# Fitting a minibinder to a phosphohistidine phosphatase

How can a small protein grip a surface where leucine, valine and proline lie among charged side chains and exposed backbone? Covering nonpolar groups is generally favorable, but any polar group that loses its water needs a new partner. That is the problem posed by this site on a phosphohistidine phosphatase from Cytophagales.

Target sequence, possibly one domain of the protein: MKTLYLMRHAKSSWSFDDLSDEQRPLNERGRTDAPRMGQALAERNIKLDLLLASTAVRSLTTAALVAKELEYQHDKIVVRPDIYHADPMTLLRVVRESPDEAQSVLLVGHNPGITELANLLSPSPLSEEMPTAAIVCLHFQVERWAEADTQNAEFYFFDCPRDSN

Starting minibinder, 67 residues: MEKEKEKEKEKLDVDIKKLAKELAKKYGVDEKEAYKQLIKGLAFVLLTDQLNPEEFLKLYFKKFVNR

However plausible they look, the structures and binding effects here are predictions, not measurements. Each trial makes one or more replacements in the binder and is compared with the reference, the best design up to that point.

## The loop and its flanking helices

Q: In the binder's loop between helices 3 and 4, Leu51 rests against target Ala64 and Leu65, while Glu55 in helix 4 hydrogen-bonds to target His74. What does L51M+E55H do?

A: The variant is predicted to bind far worse, and the model cannot place it reliably. A more flexible side chain at 51 or an altered pairing with the target histidine could be responsible.

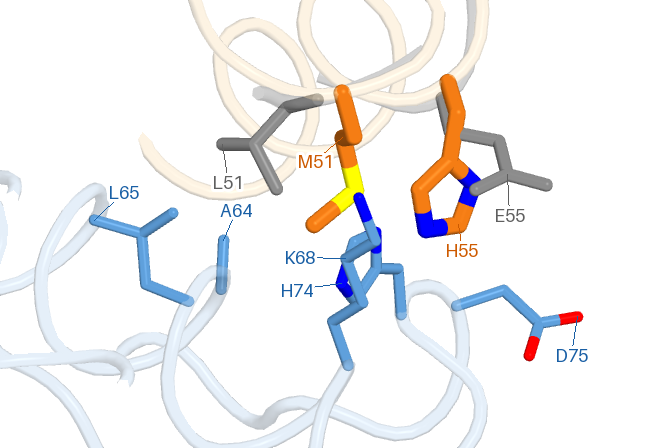
L51M+E55H laid onto the reference pose near target Ala64, Leu65 and His74, with old side chains gray, new ones orange and target residues blue. The close-ups each come from a single predicted structure, whose polar contacts are dashed; the discussion ignores those that don't recur across predictions.

Q: Binder Phe44 in helix 3 touches target Gln23, Pro25 and Val57, and Leu51 touches target Ala64 and Leu65. In helix 4, Leu59 meets target Leu60 and Ile77, while Lys63 reaches target Glu22, Thr55 and Leu60. How does F44D+L51Y+L59E+K63P fare?

A: It is expected to be a much weaker binder, with no dependable docked arrangement. Two nonpolar side chains become acids, and proline tends to disrupt helices, so several causes are plausible.

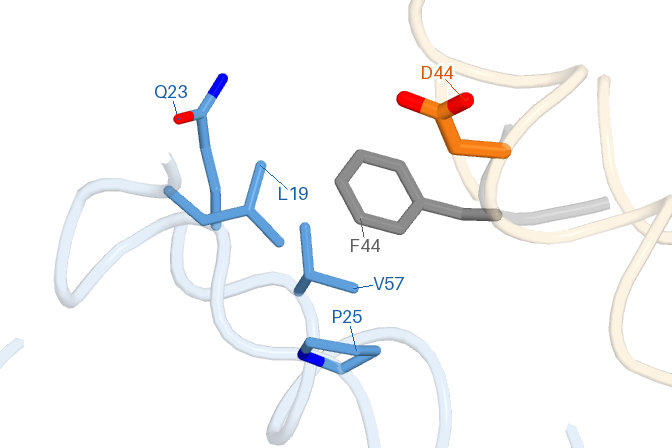
F44D laid onto the reference pose beside target Gln23, Pro25 and Val57.

Q: Binder Phe44 covers target Gln23, Pro25 and Val57. Loop residue Gln50 contacts target Leu65 and forms hydrogen bonds with target Arg31 and Lys68. What follows from F44Q+Q50W?

A: The modelled interaction gets much weaker, and the binder's position becomes uncertain. Losing the ring at 44 may strip away packing, or tryptophan may crowd the loop.

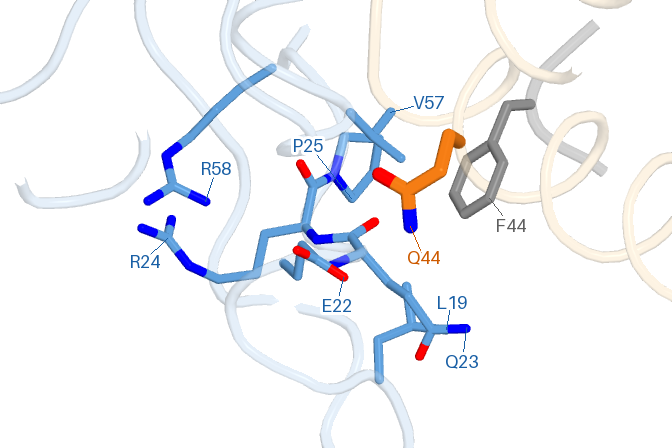
F44Q overlaid on the reference pose near target Gln23, Pro25 and Val57.

## Helix 4 and its neighbors

Q: Binder Leu59 lies against target Leu60 and Ile77. What happens with L59W alone?

A: This replacement is predicted to destabilize the complex severely. No trustworthy placement emerges, but since tryptophan is also hydrophobic, the likely problem is size or shape: its rigid double ring may not fit where leucine does.

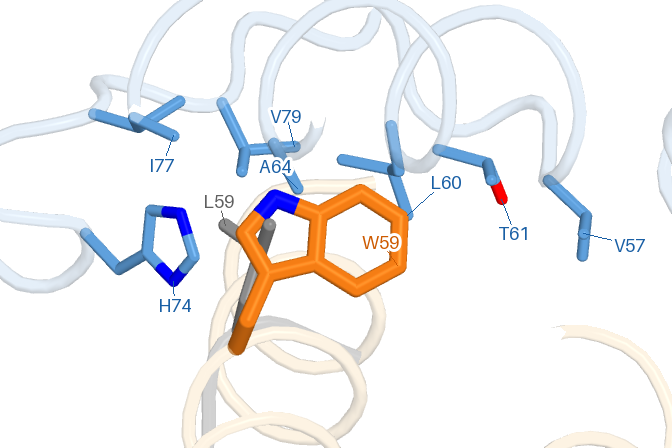
L59W laid onto the reference pose among target Leu60, Ala64 and Ile77.

Q: Binder Lys63 forms a salt bridge with target Glu22, hydrogen-bonds to the backbone of target Thr55, and leans on that threonine and target Leu60. What is the effect of K63A?

A: The variant is predicted to bind better and becomes the reference. Ala63 gives up both polar bonds but still touches target Thr55 and Leu60. Binder Thr48 gains contact with target Arg31, and binder Arg67 with target Thr55. Perhaps lysine's bonds do not repay the cost of confining and dehydrating a long charged chain, whereas a methyl group fits easily.

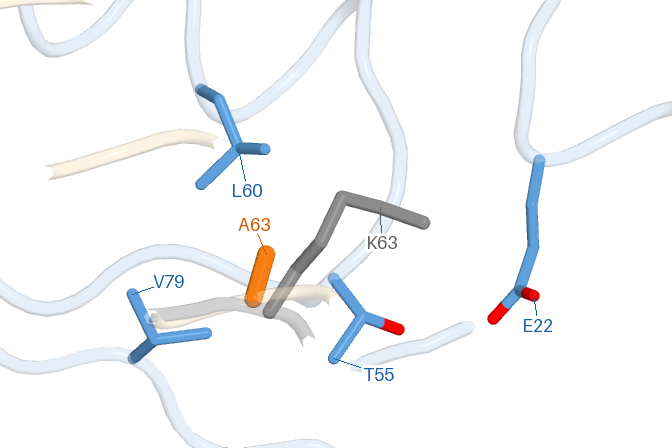
K63A with target Glu22, Thr55 and Leu60.

Q: Binder Leu51 sits by target Ala64 and Leu65, Glu55 by target His74, Phe56 by target Leu60 and Thr61, and Leu59 by target Leu60 and Ile77. What about L51F+E55H+F56Y+L59D?

A: By the model, this design is far less likely to bind, and its position is unresolved. Aspartate facing the target's leucine and isoleucine is a reasonable suspect, though the other replacements may contribute.

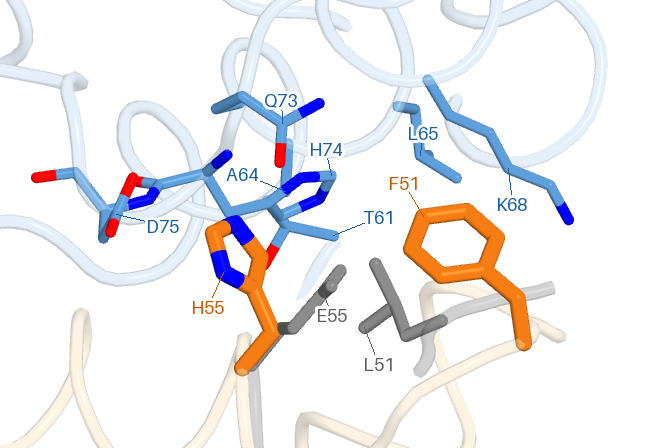
L51F+E55H overlaid on the reference pose near target Ala64, Leu65 and His74.

Q: Binder Gln50 touches target Leu65 and bonds through its own backbone to target Lys68, while Leu59 meets target Leu60 and Ile77. How does Q50W+L59A compare?

A: Predicted binding is much worse, with no credible arrangement of the pair. Alanine may leave a gap at 59, and tryptophan may be too bulky at 50, but the effects cannot be separated.

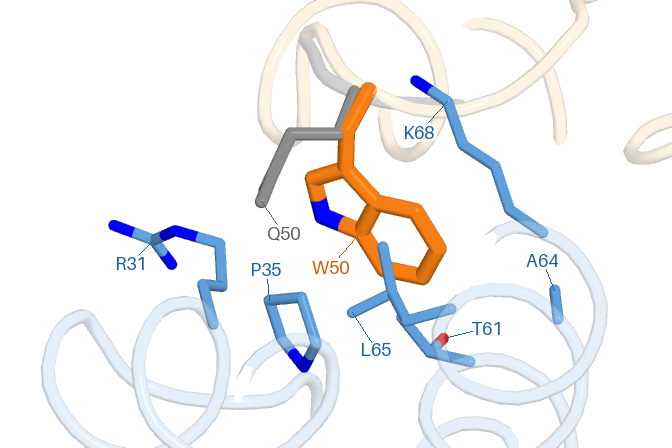
Q50W laid onto the reference pose near target Arg31, Leu65 and Lys68.

## The binder's aromatic residues

Q: Binder Phe44 lies over target Gln23, Pro25 and Val57, while Asn66 at the end of helix 4 only grazes target Thr55, Val79 and Pro81. What does F44Y+N66S bring?

A: The pair is predicted to stabilize the complex and is carried forward. Tyr44 keeps the ring's contacts and adds a hydrogen bond to the backbone of target Gln23. Ser66 settles against target Pro81, and binder Leu51 gains contact with target Thr61. Adding a polar bond without sacrificing packing could explain the gain, as could the serine's fit.

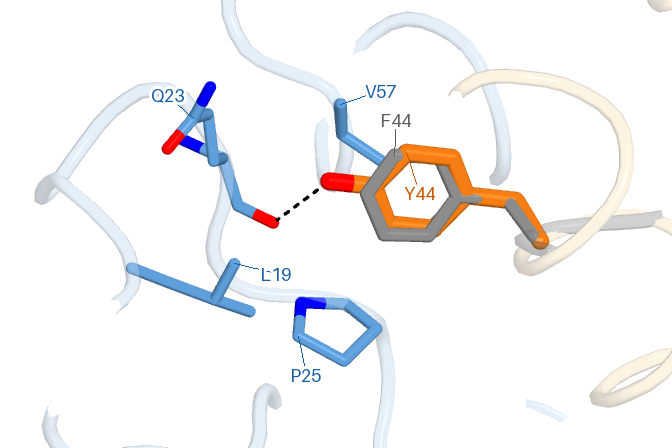
F44Y with target Gln23, Pro25 and Val57.

Q: In helix 4, binder Glu55 touches target His74 and Tyr60 touches target Val57. What comes of E55F+Y60V?

A: A much weaker binder is expected. Phe55 still meets the histidine, but Val60 no longer reaches target Val57 and merely brushes target Leu60. Contacts shift elsewhere too, with binder Thr48 leaving target Arg31 and Leu65. Valine may be too short to stand in for tyrosine, although Phe55 could share the blame.

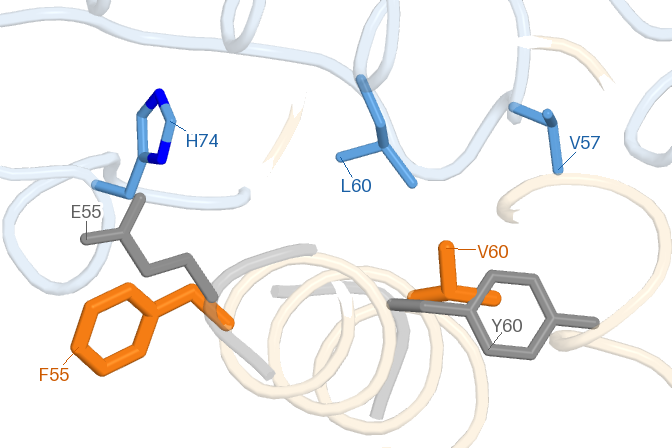
E55F+Y60V with target Val57, Leu60 and His74.

Q: Binder Leu51 contacts target Thr61 and Leu65, and Phe56 covers Leu60, Thr61 and Ala64 on the same target helix. What is the result of L51Q+F56N?

A: The modelled interaction weakens sharply, leaving no reliable binding geometry. Both replacements put amides against a largely nonpolar surface, where they probably find too few partners to make up for lost water.

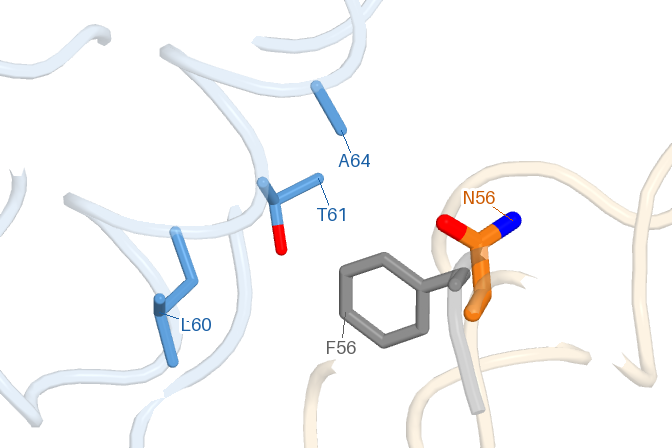
F56N overlaid on the reference pose beside target Leu60, Thr61 and Ala64.

## The end of helix 3 and the loop

Q: Binder Leu47 touches target Pro25 and bonds through its backbone to target Arg31, and Thr48 touches target Arg31 and Leu65. Lys18 in helix 2 and Ala43 in helix 3 have no lasting target contact. How does K18R+A43K+L47M+T48D turn out?

A: It is expected to be a stronger binder and becomes the reference. Met47 loses the backbone bond but spans target Phe16 and Pro25, while Asp48 keeps contact only with target Arg31. Lys43 skims target Leu19, Arg18 remains uninvolved, and binder Tyr44 loses its packing against target Gln23 but keeps the hydrogen bond. Methionine's reach or aspartate's charge near an arginine may help, though neither is tested alone.

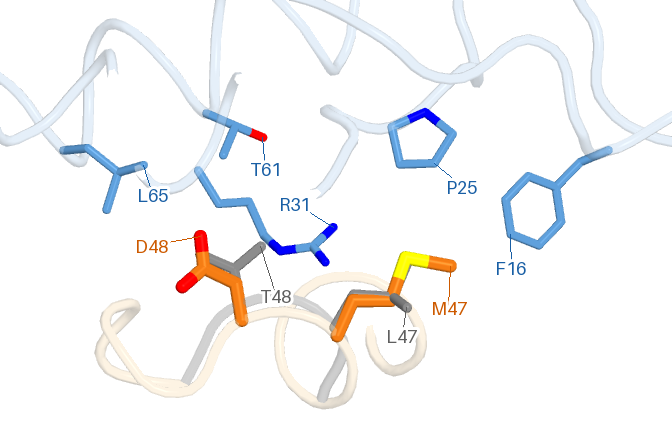
L47M+T48D with target Phe16, Pro25 and Arg31.

Q: Binder Asp48 meets target Arg31, Leu51 meets target Thr61 and Leu65, and Ser66 meets target Pro81. Lys62 in helix 4 hydrogen-bonds to the backbone of target Asp75 and Ile77 and lies along target Val79. What does D48T+L51F+K62F+S66E do?

A: The design is predicted to bind far worse. Phe62 retains target Val79 but loses the backbone bonds, Phe51 retains only target Leu65, and Thr48 and Glu66 make glancing contact. These losses apparently outweigh a hydrogen bond gained between binder Glu55 and target His74.

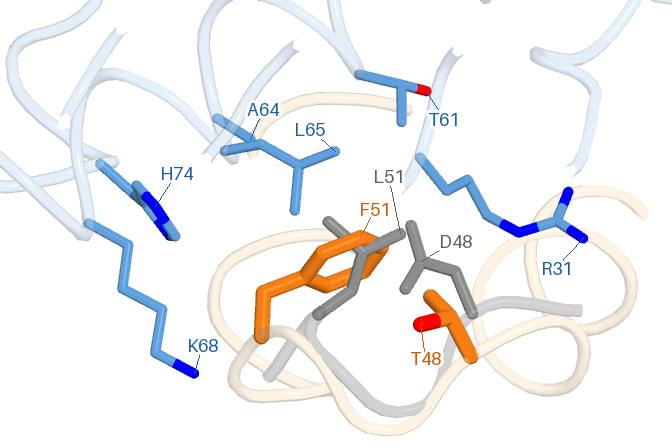
D48T+L51F with target Arg31, Thr61 and Leu65.

Q: Binder Met47 covers target Phe16 and Pro25, Leu51 covers target Thr61 and Leu65, and Tyr60 covers target Val57. The binder's terminal Arg67 forms a salt bridge with target Glu22 and touches target Thr55. What happens with M47R+L51A+Y60M+R67Y?

A: Binding becomes much less likely, by the model, which finds no convincing placement. Tyrosine cannot form the salt bridge, and three packing residues change with it, so the damage may be spread out.

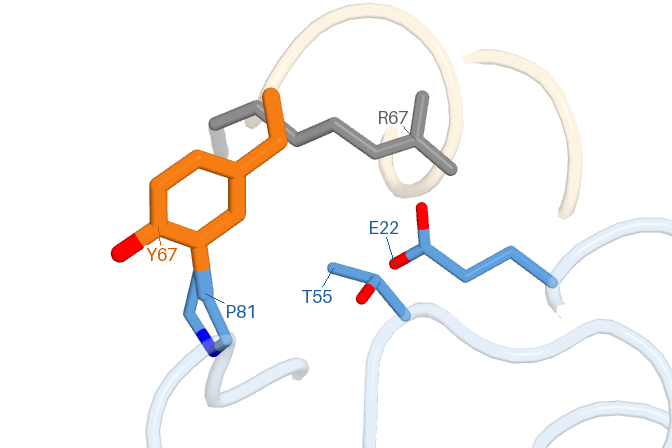
R67Y with target Glu22, Thr55 and Pro81.

## The face of helix 4

Q: Binder Glu55 rests against target His74. What does reversing its charge with E55K do?

A: Predicted binding is about the same, and the reference keeps glutamate. Lys55 touches the same histidine, suggesting that this contact depends little on the sign of the charge.

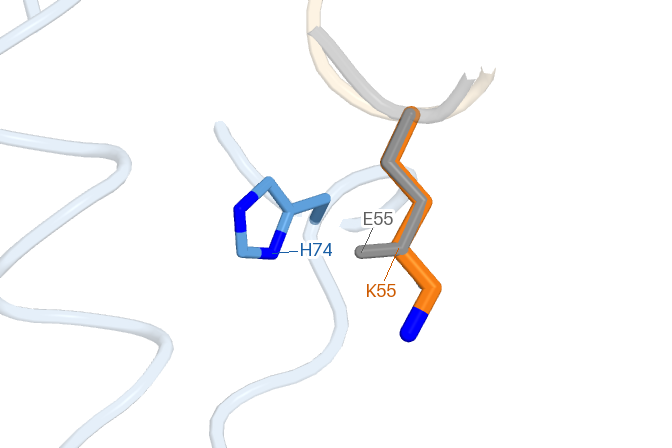
E55K beside target His74.

Q: Binder Ala63 sits against target Thr55 and Leu60. How does A63F fare?

A: It is predicted to destabilize the complex greatly. Phe63 keeps both partners and adds target Glu22 and Val57, but binder Arg67 loses contact with target Thr55. Since alanine also outperforms lysine here, the position probably suits a small side chain, and the ring's extra contacts may reflect crowding.

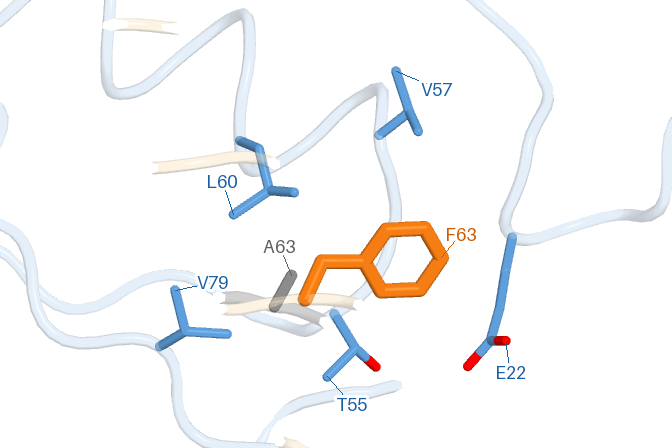
A63F among target Glu22, Thr55, Val57 and Leu60.

## Around the loop and along helix 3

Q: Binder Gln50 hydrogen-bonds to the backbone of target Arg31, touches target Leu65, and bonds through its own backbone to target Lys68. Nearby Asn52 has no consistent target partner. What follows from Q50A+N52E?

A: The modelled interaction is essentially unchanged, so the reference stands. Ala50 keeps only the backbone bond to target Lys68, which Glu52 just brushes. The glutamine side chain seems dispensable, unless the new glutamate offsets its loss.

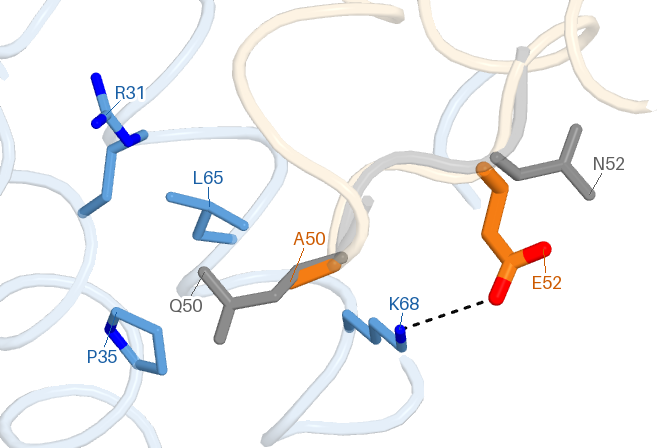
Q50A+N52E with target Arg31, Leu65 and Lys68.

Q: Binder Lys36 in helix 3 makes no sustained contact with the target. What about K36R?

A: The variant is expected to bind about as well and is not adopted. Arg36 also lacks a steady partner, so preserving the charge away from the interface probably changes little.

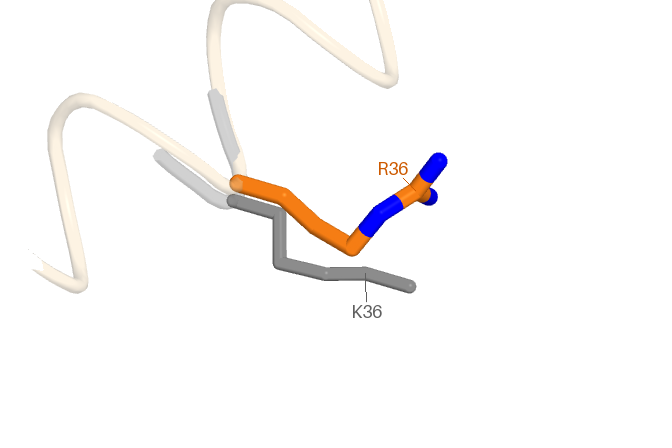
K36R, with no target residue near enough to draw.

Q: Binder Gln50 engages target Arg31, Leu65 and Lys68, while Lys62 bonds to the backbone of target Asp75 and Ile77 and touches target Val79. What does Q50V+K62L produce?

A: This is expected to be a far weaker binder. Val50 still meets target Leu65 and Leu62 still meets target Val79, but both positions lose their hydrogen bonds. Binder Leu51 and Ser66 also lose contacts, although Glu55 gains a bond to target His74. Because alanine is tolerated at 50, losing Lys62 is a plausible cause, but valine also forfeits the backbone bond that alanine preserves.

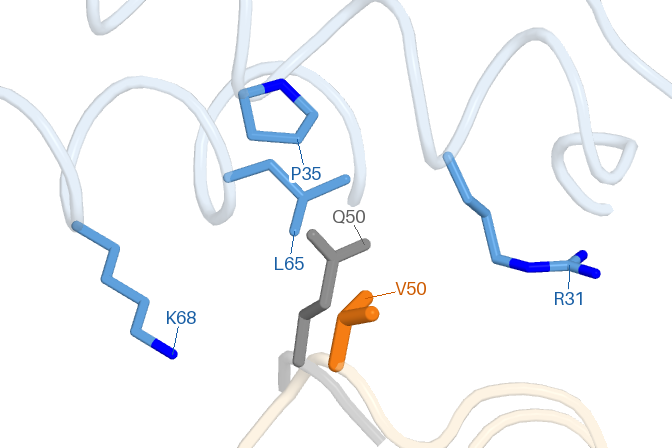
Q50V with target Arg31, Leu65 and Lys68.

Q: Binder Tyr44 bonds to target Gln23 and covers target Pro25 and Val57, Gln50 engages target Arg31, Leu65 and Lys68, and Ser66 touches target Pro81. Leu57 in helix 4 has no regular target contact. How does Y44E+Q50D+L57I+S66K compare?

A: The model makes it much less likely to bind and cannot settle on a position for it. Every variant without a ring at 44 fares badly, which suggests that the ring matters, though each also carries other replacements.

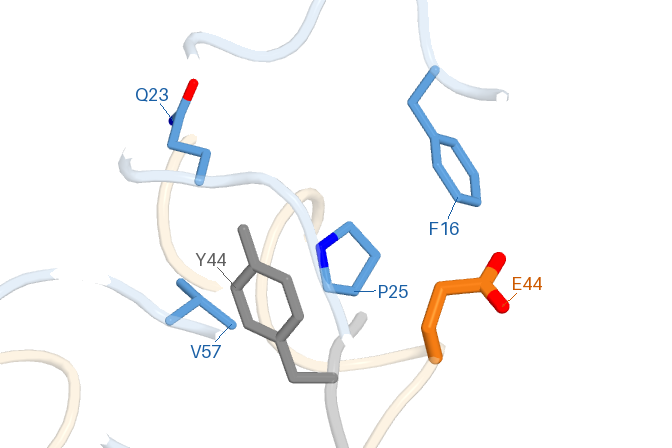
Y44E laid onto the reference pose near target Gln23, Pro25 and Val57.

## The whole interface

The best design carries K18R+A43K+F44Y+L47M+T48D+K63A+N66S. It is predicted to bind far better than the starting design, and its interface is modelled with confidence.

Final sequence: MEKEKEKEKEKLDVDIKRLAKELAKKYGVDEKEAYKQLIKGLKYVLMDDQLNPEEFLKLYFKAFVSR

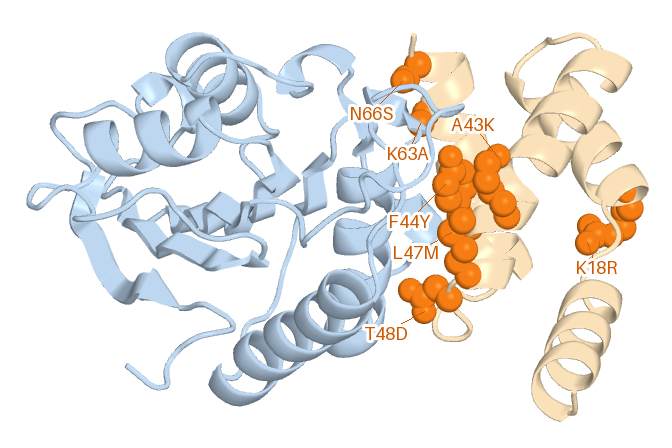
The final complex, with the target pale blue, the binder pale orange and side chains that differ from the start as orange spheres.

The predictions favor a closely fitted nonpolar center, with binder Leu51, Phe56, Leu59 and Tyr60 covering the target helix from Val57 to Leu65. Single replacements give the clearest lessons: leucine is preferred to tryptophan at 59, alanine to lysine or phenylalanine at 63, and either charge is accepted at 55.

Around that center, the evidence comes from combined replacements. It favors a binder tyrosine at 44 that both packs and hydrogen-bonds, methionine at 47 reaching target Phe16, aspartate at 48 beside target Arg31, and serine at 66. It also supports keeping the bonds from binder Lys62 to the target backbone, the backbone bond from position 50 to target Lys68, and the salt bridge from binder Arg67 to target Glu22. The predictions argue against extra bulk at 59 or 63, acids or amides in place of the nonpolar contacts, and hydrophobic replacements that give up the hydrogen bonds at 62.